# Shaping an antibody Fv against ThiS

An arginine sits in a surface loop of the target, with a second arginine right beside it and an aspartate a few places earlier. The target is the thiamine biosynthesis protein ThiS from a Rhodospirillaceae bacterium. Every structure and outcome here comes from computation rather than measurement, and real binding may differ.

Target sequence: MSSEKTILLRINGKAGEYVACDLLALVAEYGLDPTRRGLACALNDEVVPHEAWRQTPVKHGDKVEIVRPLAGG

Starting antibody Fv: VH: EVQLVESGAEVKKPGASVKVSCKASGYSLIDSIVHWVRQAPGQRLEWMGWIIFKDDLAKYSQKFQDRVTITRDTSASTAYMELSSLRSEDTAIYYCARNGSEDDDDSDSGDLMTLAYWGQGTLVTVSS VL: QSALTQPASVSGSPGQSITISCTGTSSDPRAFDRISWFQQHPGKAPKLMLYDVSKRPSGVSSRFSGSKSGNTASLTISGLQAEDEADYYCSSSNGFAKGVFGGGTKLTVL

Antibody residues carry VH or VL, unprefixed residues belong to the target, and numbering runs sequentially along each chain. At the start, CDR-H3 lies along the loop around D33, CDR-H2 meets the helical residues L24, A28 and R54, and VL reaches V19, E29 and L32.

## Round 1: VH S101G + VH L112K + VL R30Y + VL F96R

Problem: Where does this variant stand against the starting design in predicted binding?

Solution: Far behind. No reliable pose emerges, so only the old contacts can guide us. VH L112 packs against A28 and G31, VL F96 against V19, and VL R30 pairs with E29, while VH S101 has no steady partner. Charging two greasy contacts and removing a salt bridge could each hurt.

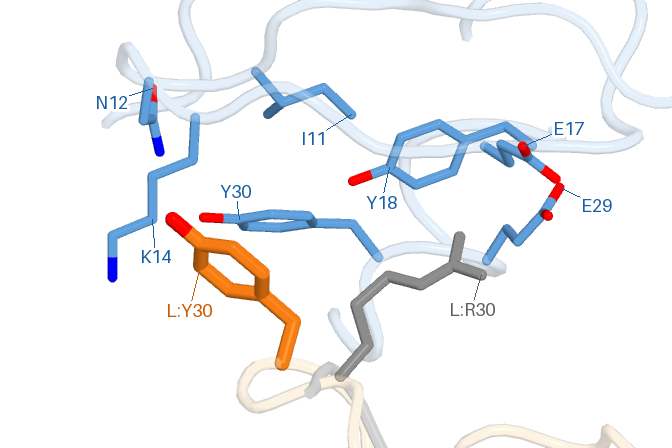
VL R30Y overlaid on the earlier pose near E17, Y18 and E29, with the old side chain gray, the new one orange and target residues blue. These views use one predicted model apiece and draw its polar contacts as dashes; some don't hold up in repeat predictions, and the text doesn't count them.

## Round 2: VH S32R + VH D55T + VH G110Y + VL G95T

Problem: True or false: these replacements are predicted to favor binding over the best design so far.

Solution: False; they strongly disfavor it, and the pose is again uncertain. Beforehand, VH G110 makes a backbone hydrogen bond with D33, VH D55 lies against L24 and R54, and VH S32 and VL G95 graze the target. Enlarging three small residues may crowd the interface.

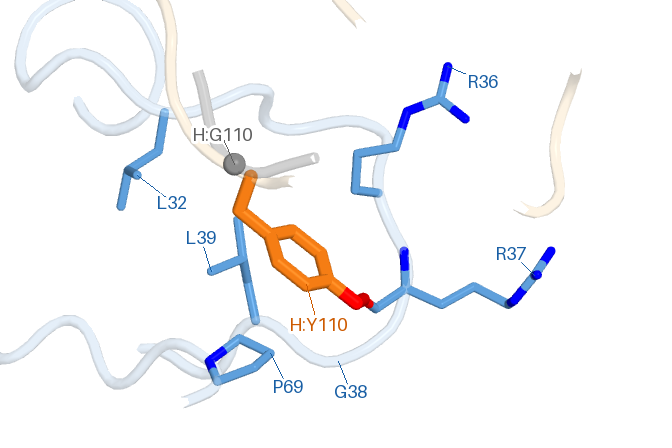
VH G110Y near L32, R36 and L39.

## Round 3: VH G100A

Problem: How would you characterise the modelled impact of VH G100A on the bound state?

Solution: It is stabilised, and the replacement is kept. The CDR-H3 glycine has no steady contact, whereas the alanine's backbone hydrogen-bonds to R36. Nearby, VH E102 gains a salt bridge with R36 and a bond to the R37 backbone. Alanine restricts backbone freedom, which may settle the loop against the arginines.

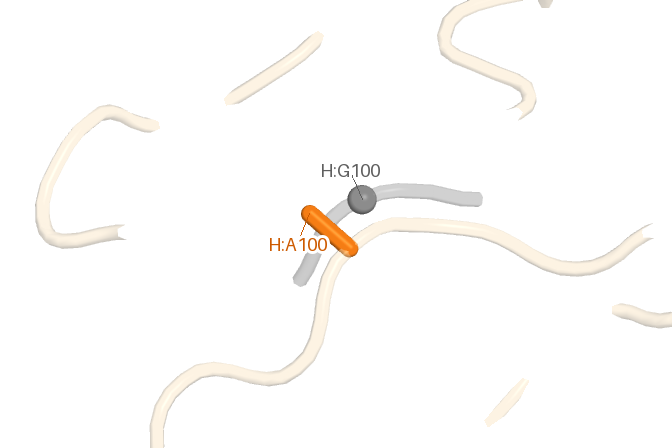
VH G100A, with no target residue close enough to draw.

## Round 4: VH D55E + VH N99I + VL F96L

Problem: Where does this trio stand against the best design so far in predicted binding?

Solution: Behind. VH E55 adds a salt bridge and a backbone bond to R54, but VH I99 loses the asparagine's hydrogen bonds to D33 and T35, and VL L96 only brushes V19. Those losses may outweigh the new charge pair.

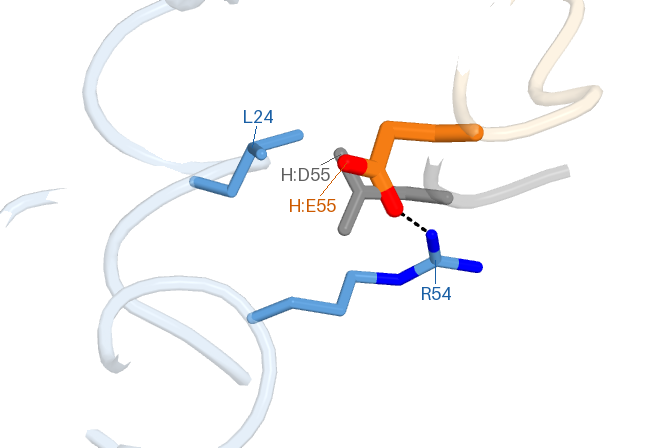
VH D55E beside L24 and R54.

## Round 5: VH G110D + VL R34L + VL F96W

Problem: True or false: this set is expected to favor binding.

Solution: True, and all three carry forward. VH G110 only grazes the target, while VH D110 bonds to the D33 backbone, packs against L39 and pairs with R68. VL R34L gives up a bond to the Y30 backbone but removes a positive charge near R68. VL W96 trades V19 for E17 and Y18. Better charge matching around R68 is a plausible reason, although VL D52 loses its bridge there and no replacement is isolated.

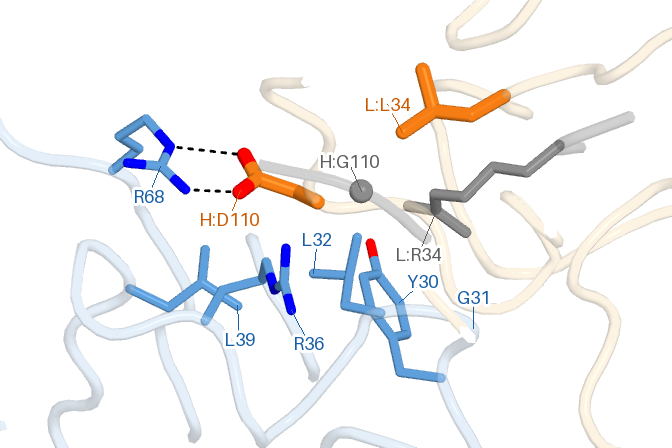
VH G110D + VL R34L near L32, R36, L39 and R68.

## Round 6: VH L57I + VH E102W + VH S109L

Problem: What do these replacements do to the modelled bound state?

Solution: They greatly destabilise it, leaving no dependable pose. VH L57 normally rests on A25 and R54, VH E102 pairs with R36, and VH S109 skims it. Two hydrophobic side chains probably suit the arginine loop poorly.

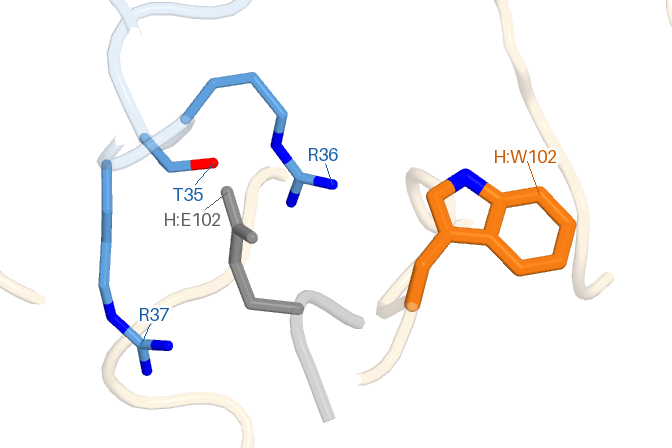
VH E102W overlaid on the earlier pose beside T35, R36 and R37.

## Round 7: VH E102D + VL S93E + VL W96N

Problem: Where do predictions place this variant relative to the best design so far?

Solution: Far behind. VH D102 still pairs with R36 and adds a bridge to R37, and VL E93 touches G31 as the serine does. VL N96, however, loses the tryptophan's packing against E17 and Y18. Losing that ring, or adding an acid near G31, may be costly.

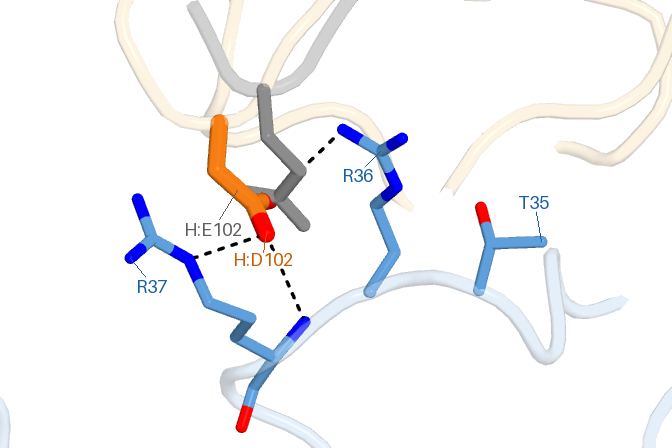
VH E102D beside T35, R36 and R37.

## Round 8: VH N99R

Problem: True or false: VH N99R is predicted to favor binding.

Solution: False; it disfavors binding. The arginine forms a salt bridge with D33, but gives up the asparagine's hydrogen bonds to D33 and T35 and brings positive charge close to R36. VH A100 also loses its bond to R36. Together with round 4, this suggests a small polar side chain fits best.

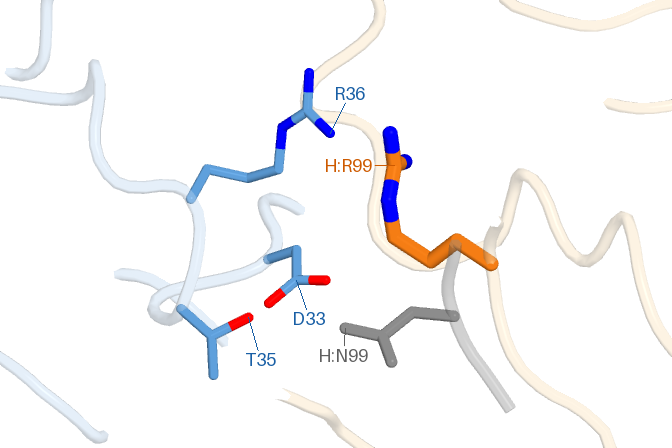
VH N99R among D33, T35 and R36.

## Round 9: VH I33K + VH S101T + VH S109G + VH L112F

Problem: How does the computed bound state respond to these four?

Solution: It is greatly destabilised, and the pose moves. VH K33 exchanges packing on P34 and T35 for a bridge to D33 and a bond to T35. VH F112 meets D33 but loses the leucine's hold on G31 and L32, and VH N99 loses its hydrogen bonds. VH 101 and VH 109 contribute little before or after. The larger side chains may dislodge CDR-H3.

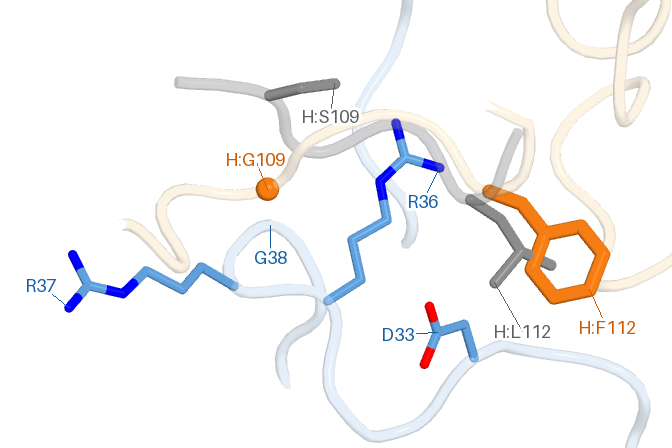
VH L112F + VH S109G near D33, R36 and R37, with the old binder overlaid on the new pose.

## Round 10: VH E102D

Problem: Alone, where does VH E102D stand in predicted binding?

Solution: Level with the best design so far, so it is not adopted. The shorter acid barely reaches R36 and R37, while new backbone bonds from VL W96 and VL A97 to E29 may compensate. This points to the VL replacements as the likelier trouble in round 7.

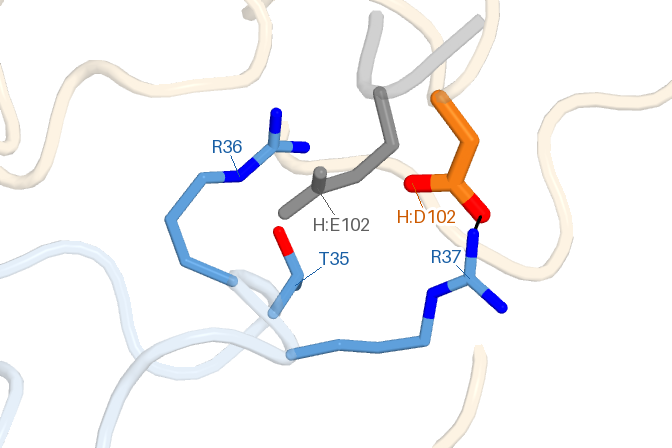
VH E102D alone, near T35, R36 and R37.

## Round 11: VH I33V + VH D55Y + VH D56G + VH L115F

Problem: True or false: this combination is expected to favor binding.

Solution: True, and all four are kept. In CDR-H2, VH Y55 retains contact with L24 and R54 and adds a backbone bond to R54. An aromatic ring can suit both leucine and arginine. VH V33 withdraws from P34 and T35, and VH 56 and VH 115 make no steady contact either way. CDR-H3 gains contacts with R36 and R37, though VH A100 loses its bond to R36 and VH N99 its bond to T35. The credit cannot be divided.

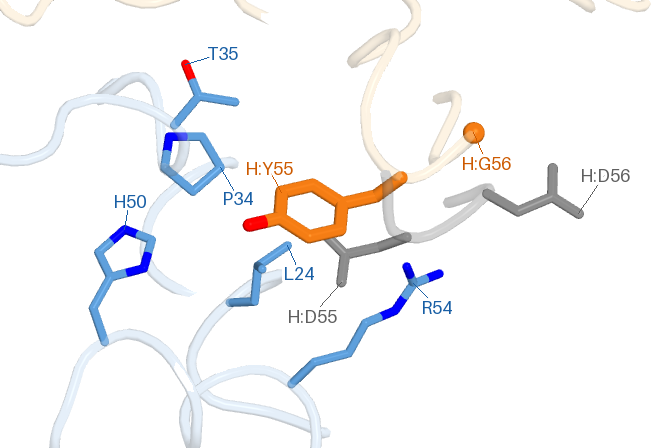
VH D55Y + VH D56G near L24, P34, T35 and R54.

## Round 12: VH E102D + VH D111S + VL A31F

Problem: How would you describe their modelled effect on the bound state?

Solution: It is essentially unaltered, and they are set aside. VH D102 bridges R36 and R37 instead of R37 and R68. VH 111 stays marginal, and VL 31 stays out of contact. Either acid seems acceptable at VH 102.

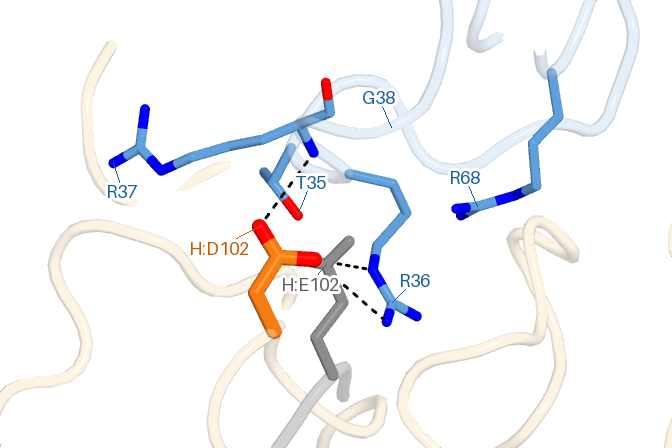
VH E102D near R36, R37 and R68.

## Round 13: VL F32E

Problem: Where does VL F32E fall in predicted binding?

Solution: Level with the best design so far, which stays. Neither side chain at this CDR-L1 position steadily touches the target, which probably explains why such a drastic change matters little.

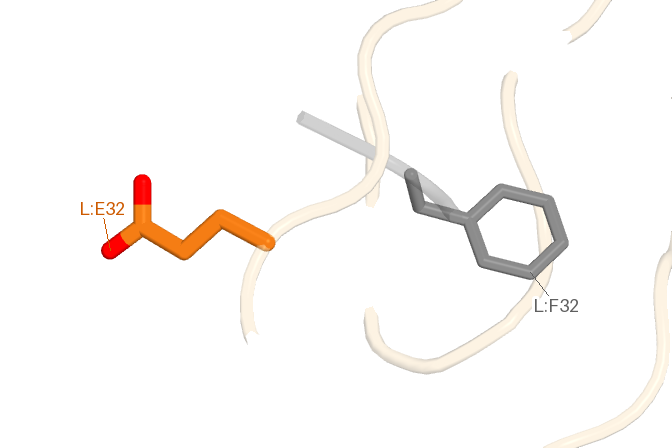
VL F32E, with the old binder overlaid on the new pose and no target residue close enough to draw.

## Round 14: VH S109K

Problem: True or false: VH S109K is predicted to favor binding.

Solution: False; it disfavors binding. The backbone bond to R36 survives, but VH S107 loses its own and VH D110 loses its salt bridge with R36. Despite new contacts elsewhere, lysine may disturb the way this acidic loop meets the arginines.

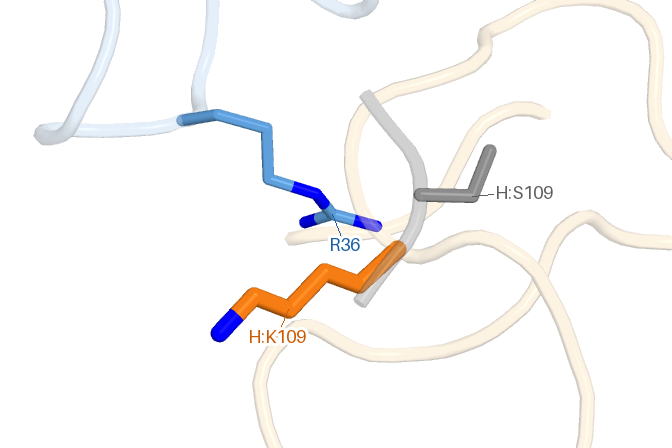
VH S109K beside R36.

## Round 15: VH S107D

Problem: What is the computed impact of VH S107D on the bound state?

Solution: Little changes, and the serine stays. A backbone bond to R36 gives way to a salt bridge. With VH D110 already pairing with R36, another acid may have little to add.

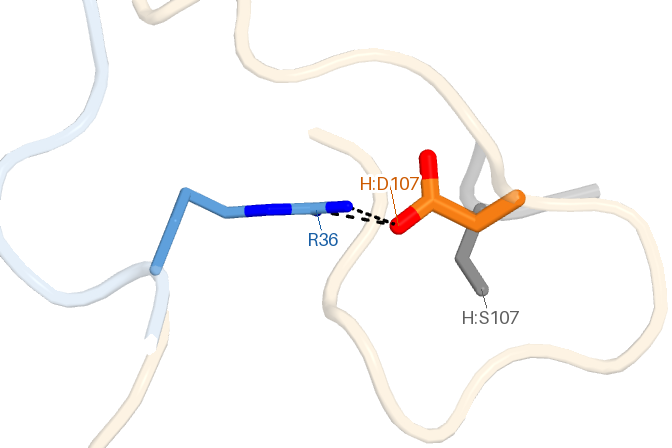
VH S107D beside R36.

## Round 16: VH D110A

Problem: Where does VH D110A stand against the best design so far in predicted binding?

Solution: Behind. Alanine preserves the backbone bond with D33 and the packing against R36 and L39, but loses the salt bridges to R36 and R68. This is good evidence that the carboxylate itself contributes.

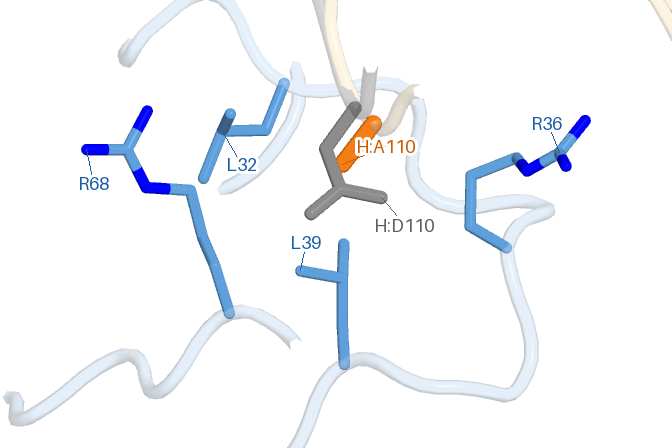
VH D110A among L32, R36, L39 and R68.

## Round 17: VL W96F

Problem: True or false: VL W96F is expected to favor binding.

Solution: False; binding is about unchanged, and tryptophan stays. Both rings lie against E29, so the smaller aromatic appears sufficient at this CDR-L3 position.

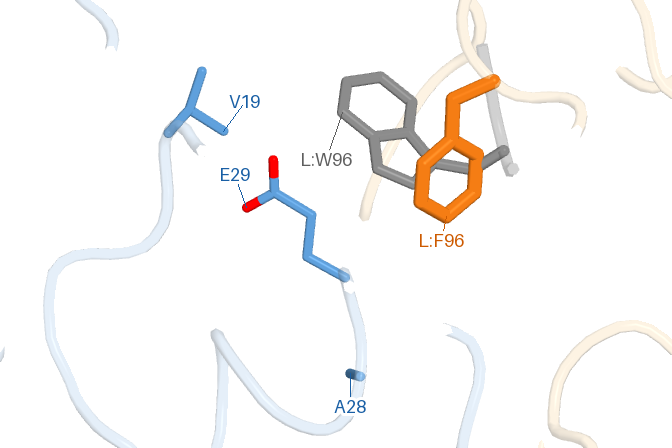
VL W96F near V19, A28 and E29.

## Round 18: VH W50F + VH Y55Q + VH S109E + VL P29A

Problem: How do these replacements affect the modelled bound state?

Solution: They destabilise it and shift the pose. VH F50 still covers A28, VH Q55 loses the backbone bond to R54, and VL 29 remains peripheral. VH E109 gains a bridge to R36, but VH D110 loses its own and VH E102 loses its bridge to R37. The new acid may compete with established ones, or the smaller CDR-H2 residues may fit less snugly.

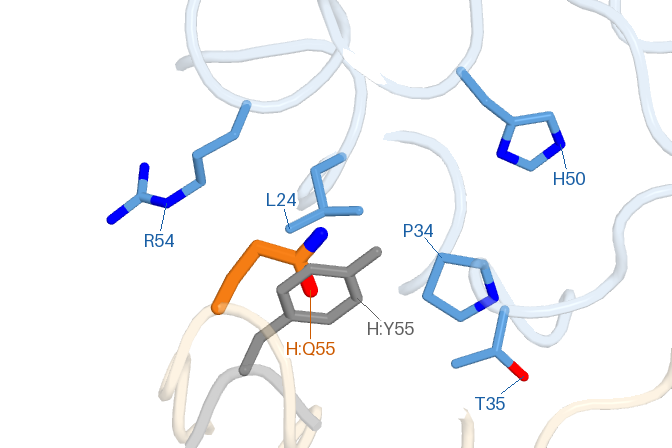
VH Y55Q near L24, P34, T35 and R54.

## What this target wants

The best design overall comes from round 11 and carries VH I33V + VH D55Y + VH D56G + VH G100A + VH G110D + VH L115F + VL R34L + VL F96W. Its predicted binding is far better than the start's, with moderate confidence in the interface.

Final design: VH: EVQLVESGAEVKKPGASVKVSCKASGYSLIDSVVHWVRQAPGQRLEWMGWIIFKYGLAKYSQKFQDRVTITRDTSASTAYMELSSLRSEDTAIYYCARNASEDDDDSDSDDLMTFAYWGQGTLVTVSS VL: QSALTQPASVSGSPGQSITISCTGTSSDPRAFDLISWFQQHPGKAPKLMLYDVSKRPSGVSSRFSGSKSGNTASLTISGLQAEDEADYYCSSSNGWAKGVFGGGTKLTVL

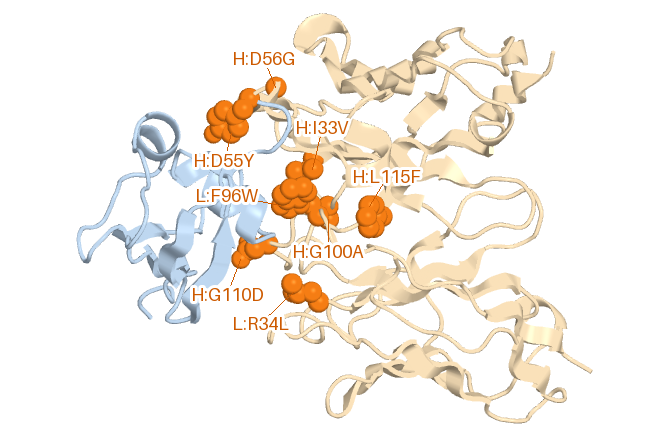
The whole final complex, with the target pale blue, the binder pale orange and side chains that differ from the start as orange spheres.

The predictions favor well-placed acids facing R36, R37 and R68: aspartate at VH 110 and either acid at VH 102, supported by alanine at VH 100. They favor a small polar asparagine at VH 99 for D33, and an aromatic ring at VL 96 against E29. VH L112 against G31 and L32, VH W50 on A28, and VH Y55 on L24 and R54 complete the modelled core, though none is tested alone.

The predictions argue against positive charge at VH 99 or VH 109, against removing the VH 110 carboxylate and, less certainly, against bulky hydrophobic residues facing the arginine loop. An extra salt bridge is not expected to help when it merely displaces contacts already in place.